The target is ribosomal small subunit pseudouridine synthase A.

Target sequence: MSKLSLDRILQSQGFGTRKYCRALIEDGDVSIGGEVQDNYKATIETERLVLEVFGEEWVYREHLYIALYKPSDYECSRKPSHHPGVLTLLPEQFTWREVQPVGRLDHDTTGMLLMSDDGPFIHAQSSPKRHVPKVYQATTAEPVTEELVAQLLAGVQLHDEPAPLAAVTCIKRGDNQLEIVLEQGKYHQVKRMLAAAGNHCTALHRSAIGQLELSSLGLQEGEWCYLTPEQLALLTPT

Starting minibinder sequence: MPRYHVRVRIKDGEVTIALFDNETGRLRRRTYPYDEEFIRRHPGFTDDYAHYKRYGDSTMLVEYIRENLMR

Predicted starting complex, target first:
């Protein structure tokens, strides 16, 4: 059971500097159970804590684990250049908590983007040694042929890679639709693999990470959700 | 650390603005009707708020608020 002063609780949840959090509390903008809390020194139990801050409900979480249905034309960078960053789709508290992508998607790629402020989790999910499969749905400029599928499964040599890269699985899903599963996350990997095999990726969508399917989350583009422990368990290979 | 921290809530026909000055430690709050008259009188607020929401950059919004809504 963990207890913290209310100002530290707000700071830990990403509401701002400790000084700002104290001012917010003293101004009467923080409630618990419908009762205004105006003493920033009050020691509060964090387990199952629900706050109301500036008129919005906030469930205390020691760490954040979220999925975002990333739309096209958003960058995963904290310092975006040509497109808005994915953090602009999330509560601003997540920026203050330094939430980061767990594996990145290109600006023009859509689909499941995991994000967290838990360093060990980010490292484990990004590690090539964990072999976390990522499932992509690719639209191709030229028809998907049996030879294309065979090439992607056998491995394609990319510029600047020391060895050929092979798909774990590769399945034709339509005339110009390909499902490809990778256990790496190399720069523009799916797009470059298709190009090396004599085709061109015109649209790319990440539909699953591990066994967690984007379709199971009930999200539309630009929406996000917290992941349950059961959903987090689906991210780990068996 | 930026000098100002801003929060804006637009709800139930009102806009509530809270501006915190990290140098003085003062929190100021203002509430306005968020109607056609407000938007007409403060087109800079609407533009700067949209920029803040799209890019996460509050610099222009804070400047507009300080000069026009909390002066």
């Amino acid at each position: 059971m963990s207890k913290l002063s209310l100002d530290r609780i707000l700071q830990s949840q990403g509401f701002g500097t400790r000084k700002y959090c104290r001012a917010l509390i003293e101004d009467g903008d923080v409630s618990i159970g419908g009762e205004v809390q105006d003493n920033y020194k009050a020691t509060i139990e964090t387990e199952r804590l629900v706050l109301e801050v500036f008129g919005e409900e906030w469930v205390y979480r020691e760490h954040l684990y979220i999925a975002l249905y990333k739309p096209s034309d958003y960058e995963c960078s904290r310092k975006p250049s040509h497109h808005p960053g994915v953090l602009t789709l999330l509560p601003e508290q997540f920026t203050w908590r330094e939430v980061q992508p767990v594996g990145r998607l290109d600006h023009d790629t859509t689909g499941m983007l995991l994000m967290s402020d838990d360093g060990p989790f980010i490292h484990a999910q990004s590690s090539p040694k964990r072999h976390v499969p990522k499932v992509y749905q690719a639209t191709t400029a030229e028809p998907v042929t049996e030879e294309l599928v065979a090439q992607l499964l056998a491995g394609v040599q990319l510029h600047d890679e020391p060895a050929p890269l092979a798909a774990v699985t590769c399945i034709k899903r339509g005339d110009n639709q390909l499902e490809i599963v990778l256990e790496q996350g190399k720069y523009h990997q799916v797009k470059r693999m298709l190009a090396a095999a004599g085709n061109h990726c015109t649209a790319l969508h990440r539909s699953a990470i591990g066994q967690l399917e984007l379709s199971s989350l009930g999200l539309q583009e630009g929406e996000w959700c917290y992941l349950t422990p059961e959903q987090l368990a689906l991210l780990t290979p068996t | 650390m930026p000098r100002y921290h801003v929060r804006v809530r637009i709800k139930d026909g009102e806009v509530t603005i809270a501006l915190f000055d990290n140098e003085t430690g003062r929190l100021r709050r203002r509430t306005y009707p968020y109607d056609e008259e407000f938007i007409r009188r403060h087109p800079g607020f609407t533009d700067d708020y949209a920029h803040y929401k799209r890019y996460g950059d509050s610099t222009m919004l804070v400047e507009y608020i300080r000069e026009n809504l909390m002066r």

All structures and effects on binding described here are computed predictions, not laboratory measurements.

## F20V, N22L and Y55N

Is the mutant with F20V, N22L and Y55N a better binder than the starting design? No, it is predicted to be poorer. Originally, binder F20 on the second strand lies against target helix residues K19, Y20 and A23. Binder N22 makes a backbone hydrogen bond to target K19, and binder Y55 rests on target P84. The mutant cannot be placed reliably, so no single swap takes the blame. The starting design remains the parent sequence, the best so far, on which we build.

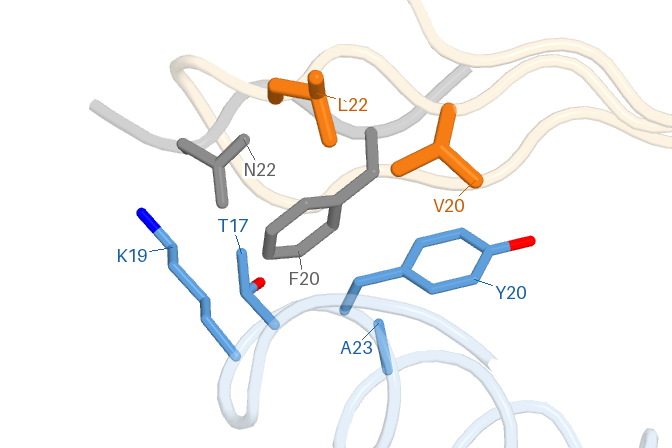
F20V and N22L near target T17, K19, Y20 and A23, with old side chains gray, new ones orange and target residues blue. Dashes in these pictures mark polar contacts in a single prediction; the text counts only contacts that most of the models share.

## R7S

Does the R7S mutant outperform the parent sequence at binding? No, they are predicted to perform alike. On the first strand, serine gives up arginine's salt bridge to target E92, but hydrogen-bonds to target Y20 and still touches target F54. The new bond may offset the loss, or the bridge may matter little. We keep R7.

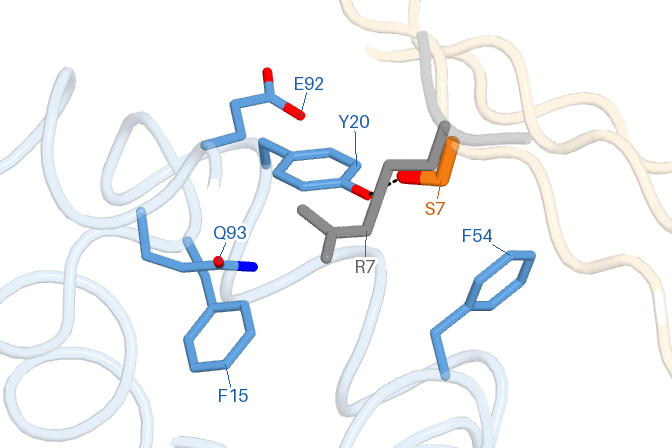
R7S near target Y20, F54 and E92.

## M1R

If M1R were the only difference, would binding remain the same? Yes, in the model it stays about level. The binder's first residue leaves target T17 and only grazes target W96, suggesting that this chain end contributes little. M1 stays.

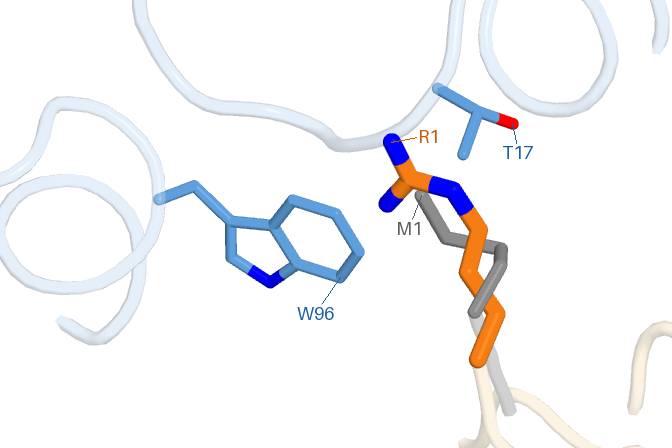
M1R with target T17 and W96.

## A18L

Does the A18L mutant still hold onto the target as well as before? Yes, and it is predicted to hold even better. On the second strand, both alanine and leucine meet target F54. A medium-sized aliphatic side chain probably fills the space beside that ring better than a methyl group. A18L enters the parent sequence.

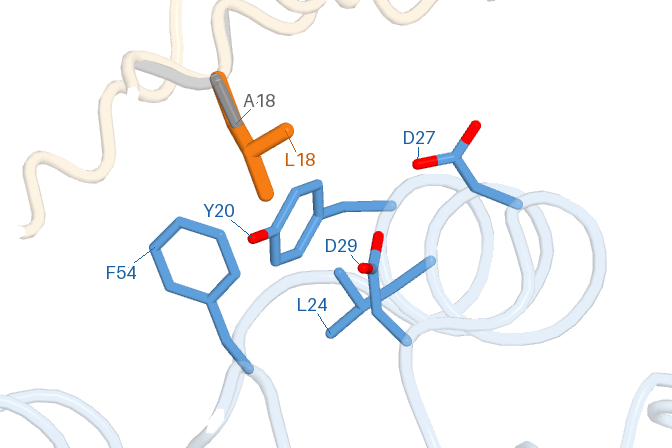
A18L near target Y20, L24 and F54.

## L27V, Y52D and Y55L

If we make L27V, Y52D and Y55L, do we lose affinity? Yes, predicted affinity falls sharply. In the parent sequence, L27 lies against target A23 and D27, Y52 hydrogen-bonds to target E92, and Y55 brushes target T88. Valine may reach too short, and aspartate may repel E92, but without a dependable model of the mutant complex these remain guesses. We keep none of them.

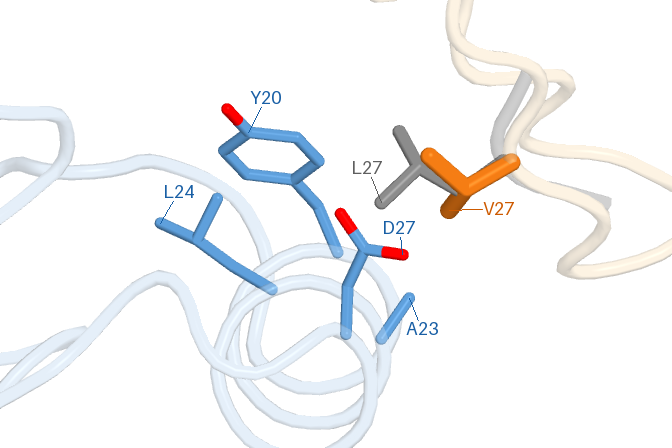
L27V, overlaid on the parent sequence's pose, near target A23, L24 and D27.

## R7L, V8Y and N22D

Do R7L, V8Y and N22D make a better binder? No, mutant and parent sequence are on par in the prediction. Binder L7 retains target F54 but cannot form a salt bridge with E92, and position 8 still only skims F54. Binder D22 adds a hydrogen bond to target T17. Elsewhere, binder P2 meets target W96, while binder R9 loses its bond to the F54 backbone. Gains and losses may cancel, and the parent sequence stands.

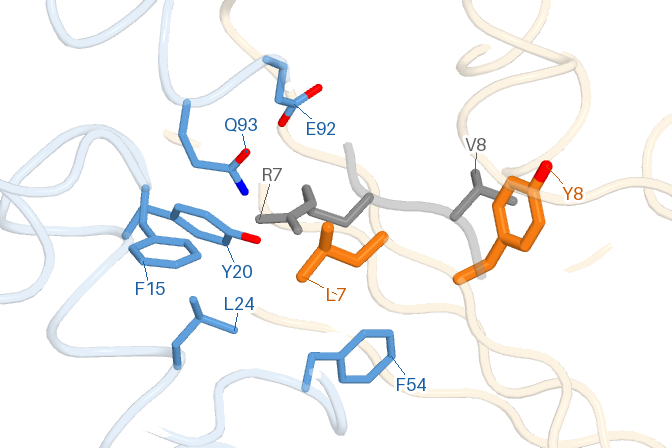
R7L and V8Y near target Y20, F54 and E92.

## H5T

Does the H5T mutant outperform the parent sequence? Yes, its computed binding is better. On the first strand, histidine touches target Y20 and W96, whereas threonine touches only Y20. Binder R9 also loses its hydrogen bond to the backbone of target F54. These losses do not explain the gain, though a small, beta-branched residue may suit this strand. We carry H5T forward.

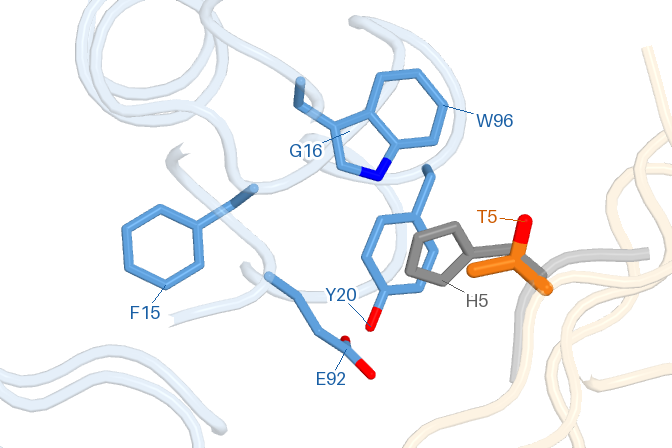
H5T near target F15, Y20 and W96.

## N22Q and Y55W

If N22Q and Y55W were the only differences, would binding remain the same? No, it is expected to increase. In its loop, binder Q22 keeps the backbone bond to target K19 and adds a hydrogen bond to T17. On the binder's second helix, the broader W55 ring covers target H83 as well as P84. Its neighbor R54 trades a hydrogen bond to target Y74 for contact with P84. Either swap could be responsible, and both are kept.

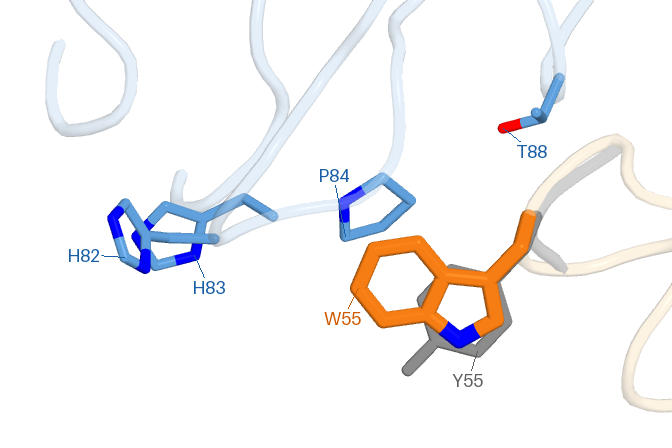
Y55W beside target H82, H83, P84 and T88.

## T5M and R54I

With T5M and R54I, does the binder hold on as well as before? No, its modelled hold is far weaker. Binder M5 still meets target Y20, but I54 loses arginine's contact with target P84, and the whole binder shifts. Its R7 leaves target E92 for D27 and D29, while its R9 and T16 come off target F54. The new salt bridges apparently cannot compensate. We cannot tell which swap drives the shift, and both are dropped.

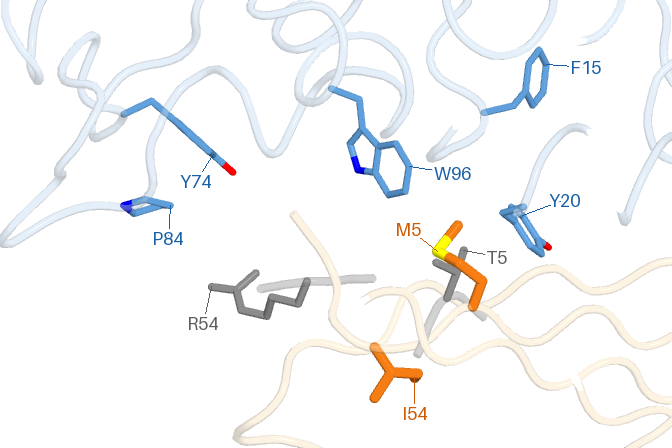
T5M and R54I with target Y20, Y74, P84 and W96.

## F20Y

If we make F20Y, do we lose affinity? Yes, computed affinity falls. The binder's new tyrosine still touches target Y20 and A23 but no longer K19, and binder Q22 loses its hydrogen bond to target T17. Only a hydroxyl has been added, so this site probably fits the plain phenyl ring closely. F20 stays.

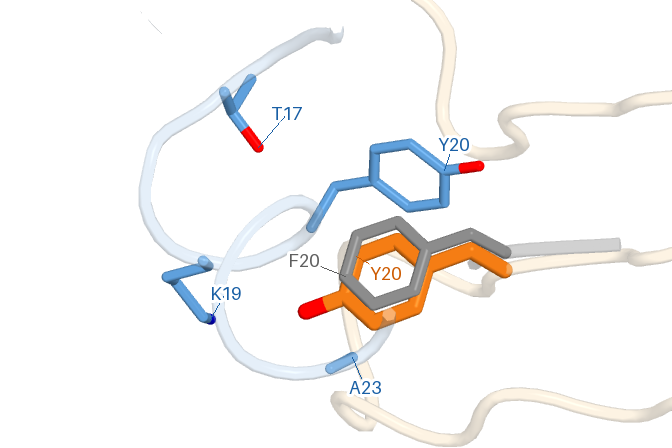
Binder F20Y near target T17, K19, Y20 and A23.

## L18F, L27A and Y52W

Is the mutant with L18F, L27A and Y52W the better binder? No, it is predicted to be poorer. Binder F18 reaches beyond target F54 to Y20, A23, L24 and D27. However, binder A27 hardly reaches target A23, and W52 touches target E92 without tyrosine's hydrogen bond. Phenylalanine may crowd the site, or the losses may outweigh its wider contact. The parent sequence is unchanged.

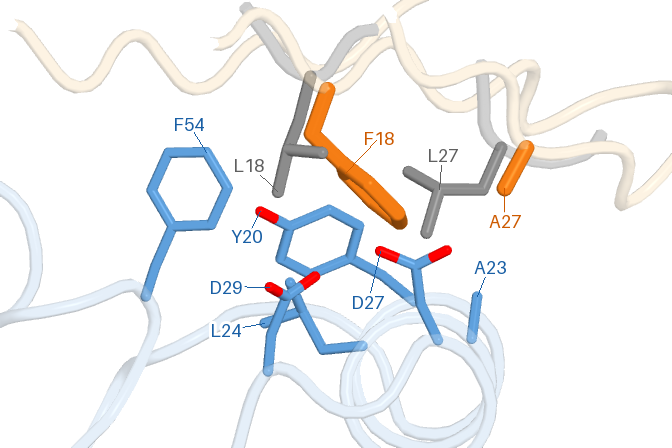
L18F and L27A near target A23, L24, D27 and F54.

## T16V, F20V and G25Q

Does the mutant with T16V, F20V and G25Q outperform the parent sequence? No, it is predicted to underperform by a wide margin. Binder V16 keeps target F54, Q25 leans on target K19, and R9 picks up target G55. But binder V20 loses target K19 and A23, while binder M1 and Q22 lose contacts with target T17, and T5 with target Y20. Removing the ring plausibly loosens this patch, although that swap is not isolated here. None is retained.

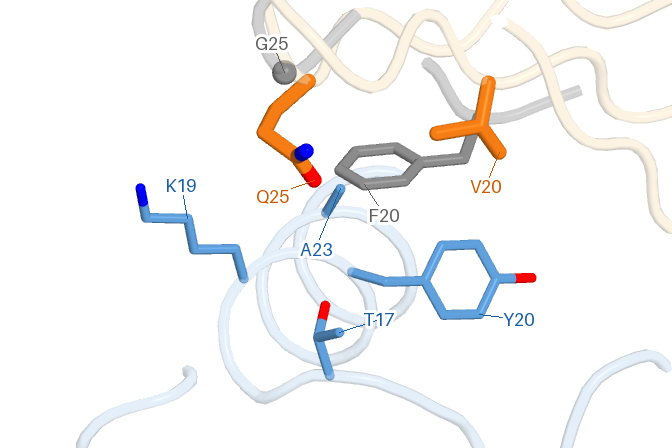
F20V and G25Q near target T17, K19, Y20 and A23.

## Y52M, E63K and I65L

Would binding remain the same with Y52M, E63K and I65L? No, the model has it increasing. Binder M52 gives up tyrosine's hydrogen bond and only brushes target E92. K63 and I65L's leucine, on the binder's third helix, make no lasting contact with the target, just like the residues they replace. The contacts do not account for the gain, which might come from the binder's own fold or charge. All three swaps join the parent sequence.

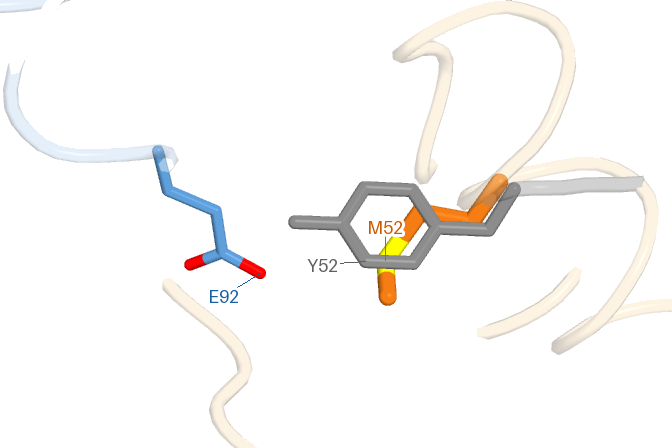
Y52M with target E92.

## M60P

Does the M60P mutant still hold on as well? Yes, about as well, by prediction. Neither residue engages the target from this spot on the third helix. Proline often disrupts helices, but it appears to be tolerated here. We keep M60.

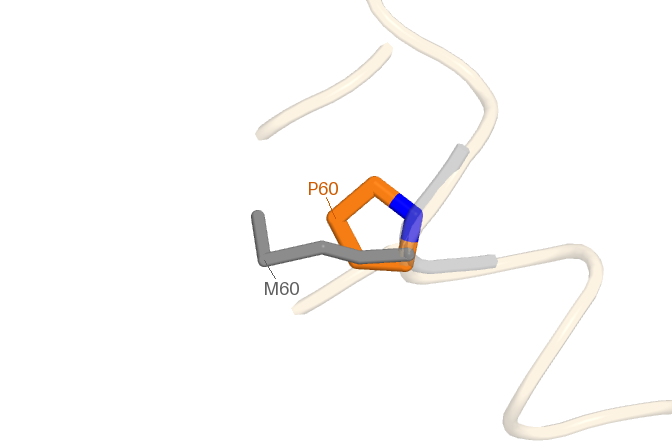
M60P, with no target residue near enough to draw.

## R9M, T24I and L27K

Do R9M, T24I and L27K cost us affinity? Yes, predicted affinity drops steeply. Binder M9 still touches target F54, and position 24 remains out of steady contact. On the third strand, K27 forms salt bridges with target D27 and D29 but loses A23. Meanwhile, binder R29 loses its bridge to target D27, and binder T16 and R7 leave target F54, with R7 meeting target Y20. Lysine may compete with R29 while sacrificing nonpolar packing. We discard these swaps.

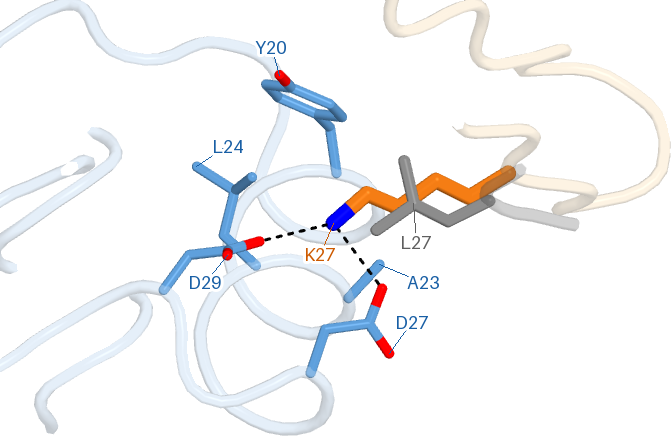
L27K near target A23, D27 and D29.

## L18H, Q22S and R29K

Is the mutant with L18H, Q22S and R29K a better binder? No, it is predicted to be much poorer. Binder H18 keeps target F54 and hydrogen-bonds to target Y20 and D29, and binder R7 gains contact with Y20. Binder K29 preserves the bridges to target D27 and D29. Binder S22 keeps only the backbone bond to target K19, losing glutamine's packing and its bond to T17. That loss, or the cost of burying a polar histidine, may explain the result. The parent sequence stays.

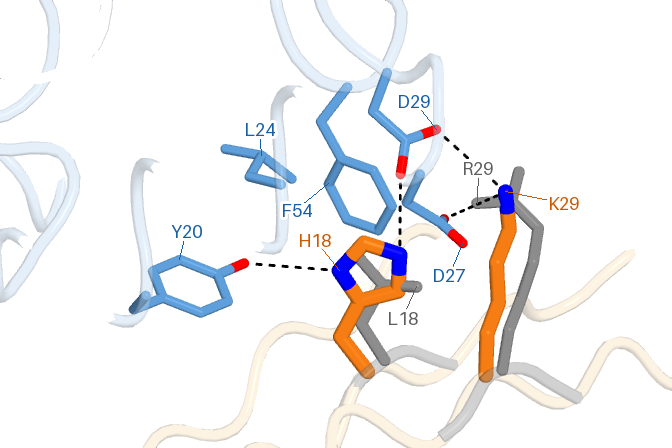
L18H and R29K near target Y20, D27, D29 and F54.

## What the target wants

The best design carries H5T, A18L, N22Q, Y52M, Y55W, E63K and I65L. It is predicted to bind far better than the start, with a confidently modelled interface.

Its sequence: MPRYTVRVRIKDGEVTILLFDQETGRLRRRTYPYDEEFIRRHPGFTDDYAHMKRWGDSTMLVKYLRENLMR

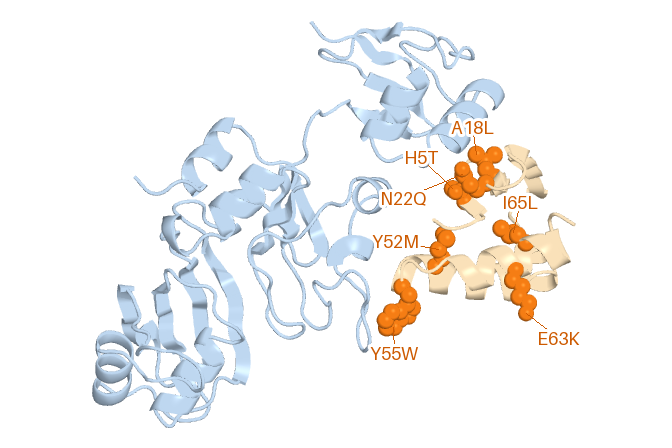
The final complex, with the target pale blue, the binder pale orange and side chains that differ from the start as orange spheres.

The predictions favor a nonpolar core on the binder's strands: leucine at 18 against target F54, phenylalanine at 20 against target K19, Y20 and A23, and leucine at 27 against target A23 and D27. Around it, they favor a small threonine at 5 beside target Y20, glutamine at 22 reaching target T17, and arginine at 29 pairing with target D27 and D29. Binder R54 and W55 cover the target loop around P84, while polar bonds to target E92 appear dispensable.

Single swaps support the choices at 5, 18 and 20, and the rest depend on combinations. The predictions argue against tyrosine at binder position 20 and, less certainly, against shrinking 20 or 27, placing a ring at 18, or putting a charge at 27, even when new contacts appear.